# Side-chain swaps in a minibinder against a DUF3224 protein

The target was a bacterial DUF3224 domain-containing protein.

Target sequence: MKAPAAAAMTAIAASAPAIAGTEIAGTFDIALRLVPEVRAAGDTRARMTFTKTFQGPLAGTSDGEMLTAGKPEQGAAGYVAVERFDGTLAGRRGSFVLQHSGTMLHGRDSLLVLVSPGSGTGELAGIAGTMRIDTRGGGHRYTFDYDLPPMTR

Starting minibinder: MSEADKELQRAVDQLQLAVSGIRASKHESGAAPSPELKKYLKRVVELAAKNPKARDVKLPSFPELDGMTNEEAFKAADEAIAKVRARLAK

All structures and outcomes here were computed, with each verdict drawn from a predicted complex and none from a binding experiment.

## I22Y

Swapping I22 in the binder's first helix for tyrosine decreased predicted affinity. Isoleucine had rested against target L32; tyrosine kept that contact, hydrogen-bonded to the L32 backbone and reached target M48. Binder H27, however, left target F28, I30 and L32 and met D109 instead. The larger ring may have gained its contacts at a neighbor's expense. The starting design remained the incumbent.

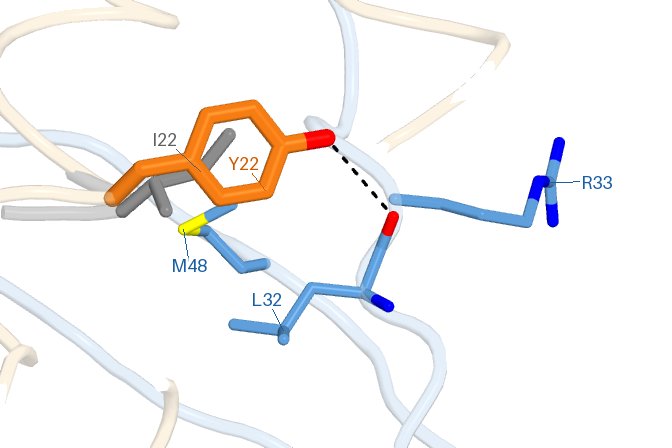
I22Y, with the old side chain in gray, the new one in orange, and target L32, R33 and M48 in blue. The close-ups each come from a single predicted structure, whose polar contacts are dashed; the discussion ignores those that don't recur across predictions.

## S25A and S29L

Predicted affinity increased with S25A and S29L, both in helix 1. A25 retained serine's contact with target M66 and added Y79. S29 had hydrogen-bonded to the backbone of target T135, whereas L29 lay against target L32, M48 and M66 and made a backbone hydrogen bond to H140. Nonpolar side chains probably suited this hydrophobic strand surface better than hydroxyls, although neither swap was tested alone. Binder K26 lost its salt bridge to target D109, but the pair was carried forward in the new incumbent.

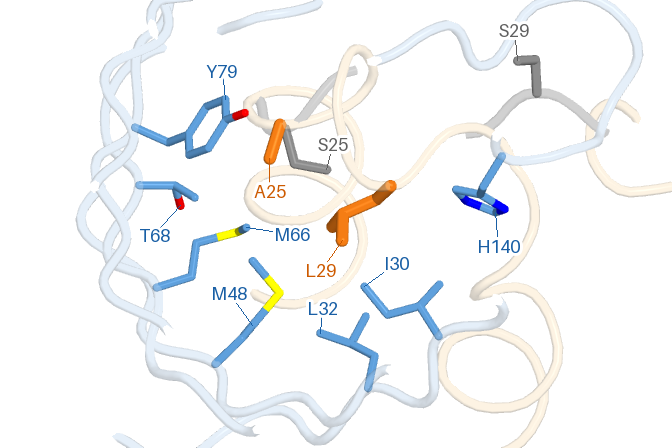
S25A and S29L, with the old binder laid onto the new pose, near target L32, M48, M66, Y79 and H140.

## I22Y and A24E

Combining I22Y with A24E in helix 1 decreased predicted affinity sharply. Y22 pressed on target L32 and M48, which isoleucine had only grazed. E24 extended beyond alanine's contact with target T68 to A77 and G78, bringing a charge there without a salt-bridge partner. Binder A25 lost target Y79, and binder K26 lost target M104 and T135. Tyrosine had already been unfavorable alone, so the share due to glutamate was unclear. Neither was kept.

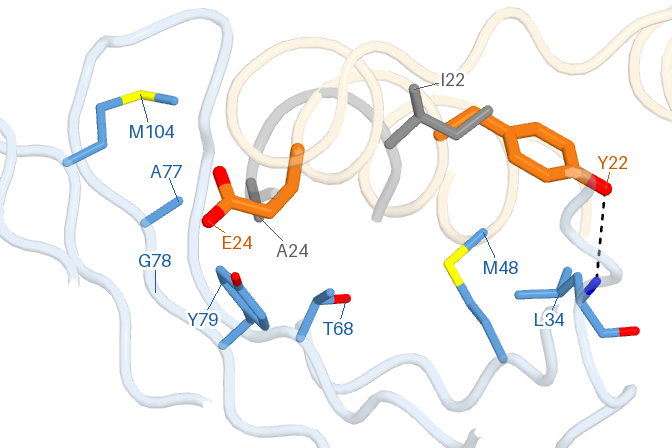
I22Y and A24E beside target M48, T68, A77, G78 and Y79.

## L29S and P33R

The swaps L29S in helix 1 and P33R in the following loop lowered predicted affinity. Serine gave up leucine's packing on target L32, M48 and M66, leaving only faint contact with L32 and H140. Proline had also rested on target L32, while arginine merely brushed I30. Both swaps removed hydrophobic packing, a plausible cause of the decrease, and the incumbent stood.

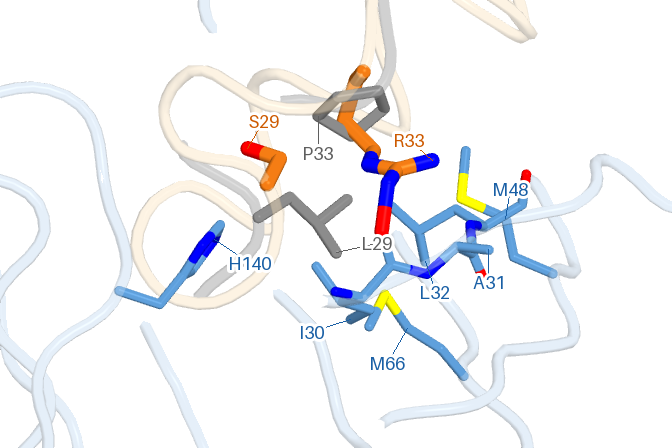
L29S and P33R with target I30, L32, M48, M66 and H140.

## I22E and L29F

A large decrease in predicted affinity followed I22E and L29F. Like isoleucine, E22 scarcely reached target L32 and M48, but it put a charge beside these nonpolar residues. F29 contacted target I30, L32 and M66 without leucine's M48 contact or backbone bond to H140. Binder E28 also lost its packing on target H100 and I133. The charge, the rigid ring or both could have been responsible, and the pair was discarded.

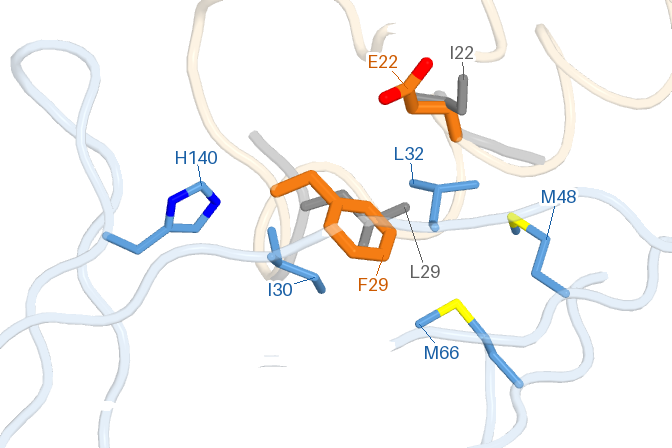
I22E and L29F near target I30, L32, M48, M66 and H140.

## H27P

H27P, late in helix 1, left predicted affinity essentially unchanged. Histidine had touched and hydrogen-bonded to target D109. Proline lost the bond but packed against target Y79, D109 and L111, while binder L29 came away from target M48 and M66. These gains and losses may have cancelled, and the incumbent retained histidine.

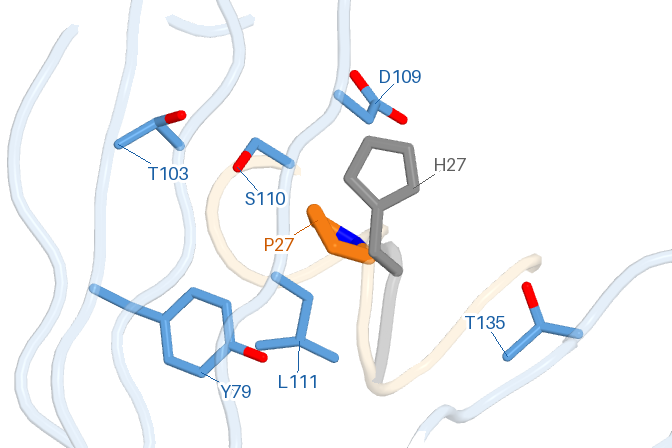
H27P alongside target Y79, D109 and L111.

## L17Q

The helix 1 swap L17Q increased predicted affinity. Leucine had contacted target L34, R39 and A46. Glutamine kept only L34 of these, but hydrogen-bonded to the backbone of target E37, as binder Q14 lost its own bond to that backbone. An amide apparently suited this junction of strand and loop, where one side chain could both pack and meet a polar backbone group. Q17 joined the incumbent.

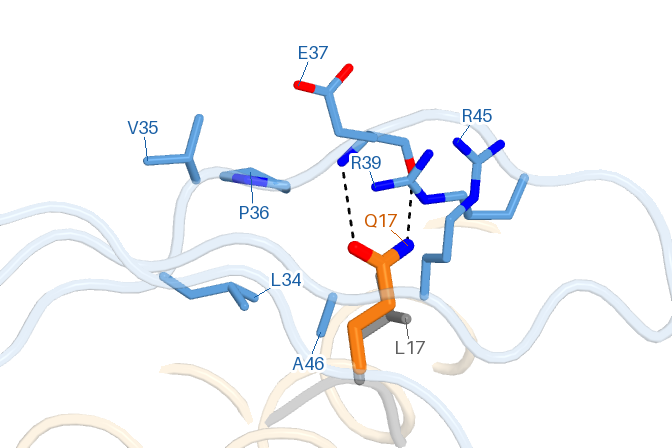
L17Q among target L34, E37, R39 and A46.

## K26R

Predicted affinity held about level after K26R in helix 1. Both side chains lay against target M104. Arginine formed a salt bridge with target D109, but the backbone hydrogen bond from position 26 to target T135 disappeared. Binder E28 gained a hydrogen bond to target Y79 and packing on I133. The new contacts brought no clear net benefit, so the incumbent was unchanged.

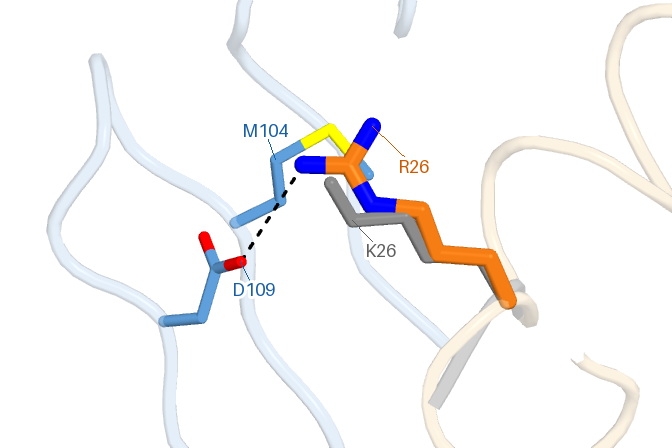
K26R with target M104 and D109.

## A24Y

With A24Y, predicted affinity decreased. Alanine had touched only target T68. Tyrosine also reached target P72, A77, G78, Y79 and M104 and hydrogen-bonded to the backbones of G102 and T103. Meanwhile binder A25 lost target Y79, binder K26 lost target M104, and binder E28 lost its salt bridge to target K52. The ring seemed to displace interactions worth more than those it made, and alanine stayed.

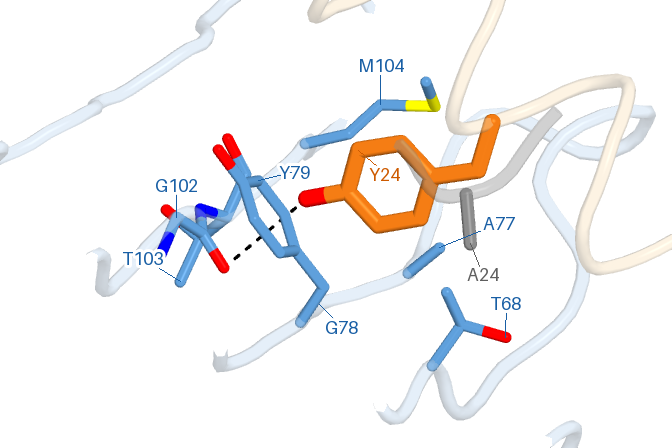
A24Y amid target T68, A77, G78, Y79, G102, T103 and M104.

## K26R, H27P, S34T and Y40R

Together, K26R and H27P in helix 1 and S34T and Y40R in helix 2 increased predicted affinity. R26 kept lysine's contact with target M104 and formed a salt bridge to D109, while P27 exchanged histidine's hydrogen bond to D109 for added packing on target Y79 and L111. Binder E28 again gained its bond to target Y79 and contact with I133. Position 34 made no stable target contact before or after, and R40 rested on target L34 as tyrosine had.

K26R and H27P had each been neutral alone. They may have complemented each other, with arginine taking over the polar interaction at D109, but the step did not separate them from the helix 2 swaps. All four were carried forward.

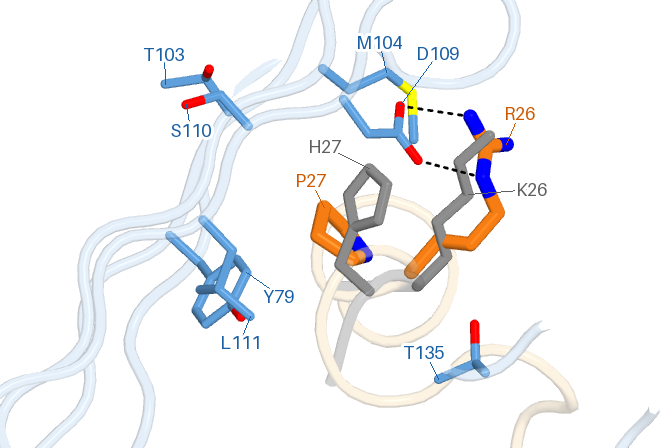
K26R and H27P near target Y79, M104, D109 and L111.

## A25Q and R26Y

Introducing A25Q and R26Y reduced predicted affinity. Glutamine reached the same target residues as alanine, M66 and Y79. Tyrosine lay on target D109 and L111, forfeiting arginine's salt bridge and M104 contact. Binder P27 lost target Y79 and L111, and binder E28 no longer packed on Y79. Crowding and the missing charge were both plausible causes. The incumbent was retained.

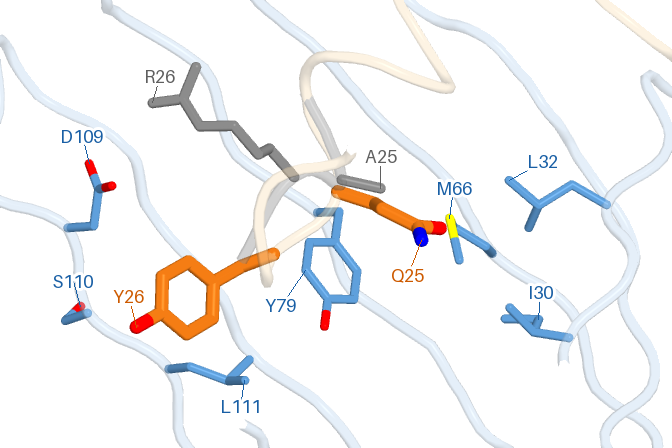
A25Q and R26Y beside target M66, Y79, D109 and L111.

## R26T and E36Q

Predicted affinity fell steeply with R26T and E36Q. The short threonine lost the salt bridge to target D109 and only skimmed M104 and T135. In helix 2, E36 had packed against target R33 and L34 and hydrogen-bonded to the L34 backbone; glutamine kept only the R33 contact. The step probably weakened two separate anchors at once, and neither swap was adopted.

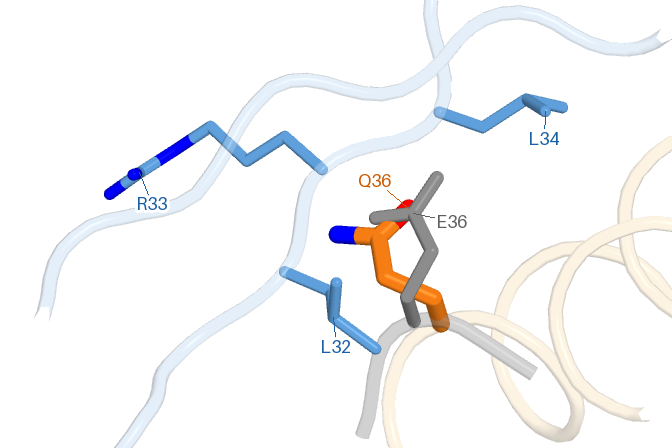
E36Q with target L32, R33 and L34.

## E28V and E36K

Replacing two glutamates, through E28V and E36K, greatly decreased predicted affinity. E28 in helix 1 had formed a salt bridge with target K52, hydrogen-bonded to Y79 and H100, and packed on Y79 and I133, despite lying near the like-charged target E83. Valine preserved only the Y79 packing. K36 lost glutamate's hold on target L34 and placed a positive charge near target R33. Lost polar bonds and new repulsion likely both mattered, and the incumbent kept its glutamates.

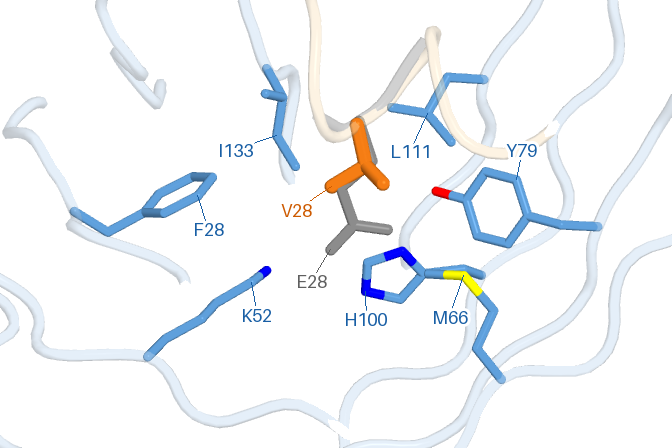
E28V among target K52, Y79, H100 and I133.

## Q17I, R23H, A24L and E28L

Four helix 1 swaps, Q17I, R23H, A24L and E28L, produced a large drop in predicted affinity. I17 still touched target L34 but lacked the bond to the E37 backbone. H23 added target E73 to arginine's P72 contact, and L24 spread from target T68 onto P72, A77, Y79 and M104. L28 met target Y79 and D109 with none of glutamate's polar bonds. The binder also shifted on the target, which further obscured individual effects. Added nonpolar bulk apparently did not replace the lost bonds, and the set was dropped.

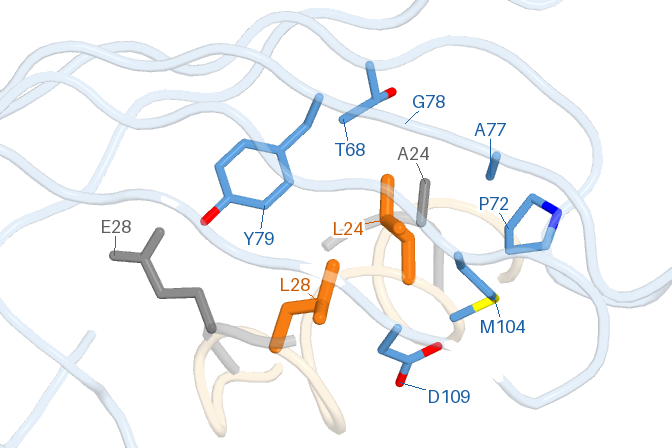
A24L and E28L near target T68, P72, A77, Y79, M104 and D109.

## A18V

A18V in helix 1 made no appreciable difference to predicted affinity. Alanine and valine both lay at the fringe of target L34, and the only added contact was between binder Q14 and that same residue. The position seemed to tolerate a little more bulk without profiting from it, so A18 remained.

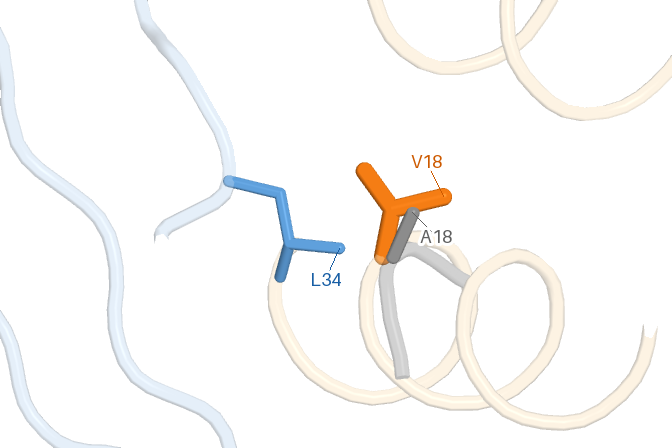
A18V next to target L34.

## G21R and R40A

Predicted affinity decreased strongly when G21R in helix 1 was paired with R40A in helix 2. Glycine had sat just within reach of target A46, M48 and T68. R21 packed on target L34 and A46 and hydrogen-bonded to the backbones of V35 and R47, while binder Q17 lost both target L34 and its bond to E37. A40 gave up arginine's contact with target L34. The long side chain at 21 may have displaced Q17, though the loss at 40 could also have contributed. The incumbent stood.

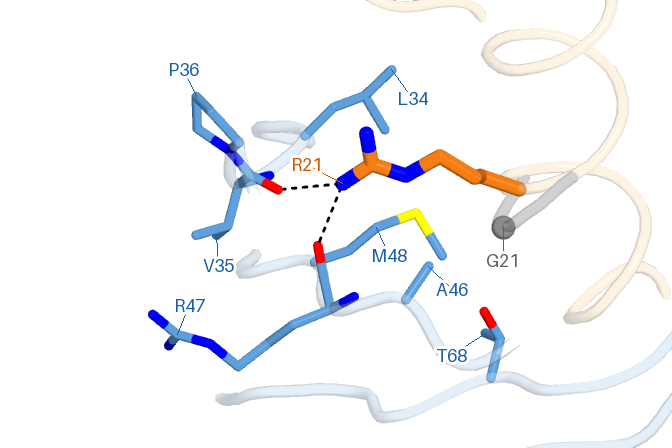
G21R with target L34, V35, A46, R47, M48 and T68.

## A18P and E28I

The helix 1 swaps A18P and E28I sharply decreased predicted affinity. The binder could not be placed reliably on the target, so no new contacts were available to explain the result. On chemical grounds, proline could have disrupted the helix where alanine had lightly touched target L34, and isoleucine could not reproduce glutamate's bonds to target K52, Y79 and H100. Neither swap was kept.

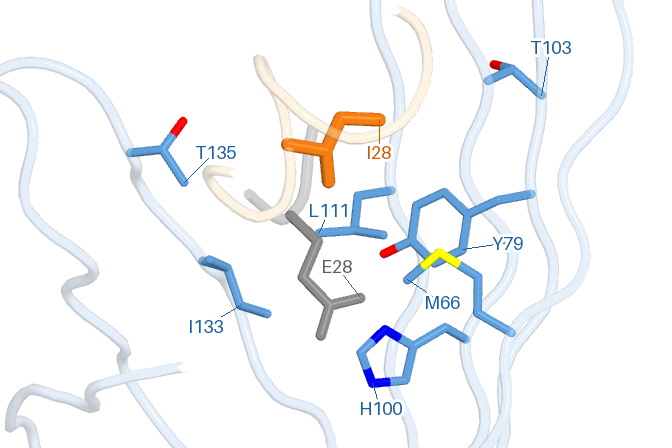
E28I with target M66, Y79, H100, L111 and I133.

## The final design

The best design carried L17Q, S25A, K26R, H27P, S29L, S34T and Y40R. Its predicted affinity was far above that of the starting minibinder, and its interface was modelled with confidence.

Final sequence: MSEADKELQRAVDQLQQAVSGIRAARPELGAAPTPELKKRLKRVVELAAKNPKARDVKLPSFPELDGMTNEEAFKAADEAIAKVRARLAK

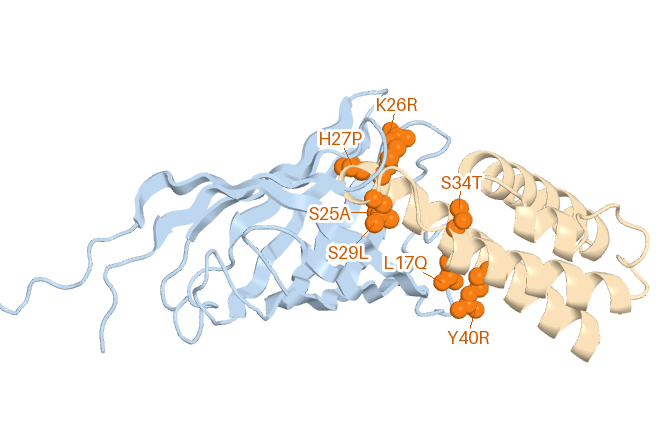
The final complex, with the target in pale blue, the binder in pale orange, and side chains that differ from the start as orange spheres.

## What the predictions favored

The predictions favored a closely fitted stretch of helix 1, binder positions 24 to 29, against the target's strands. Alanines at 24 and 25 suited target T68, M66 and Y79. Arginine at 26 paired with target D109 and proline at 27 covered target Y79 and L111, although these helped only within a combined step. Glutamate at 28 engaged target K52, Y79 and H100, and leucine at 29 supplied hydrophobic packing on target I30 and L32.

A second patch centered on target L34 and favored side chains that could both pack and hydrogen-bond to the target backbone: glutamine at binder position 17 for target E37, and glutamate at 36 for L34 itself. Binder Q14, R23 and R40 added contacts with target P36, P72 and L34, respectively.

The predictions disfavored tyrosine at binder position 22 or 24, where extra contacts came with losses nearby. Every design with a hydrophobic replacement for E28, or without E36, fared far worse, though each carried other swaps. The same caveat applied to arginine at 21, glutamate at 22 or 24, uncharged residues at 26, and serine or phenylalanine at 29. Overall, predicted affinity was best served by modestly sized nonpolar groups and well-matched polar ones that left their neighbors' key interactions intact.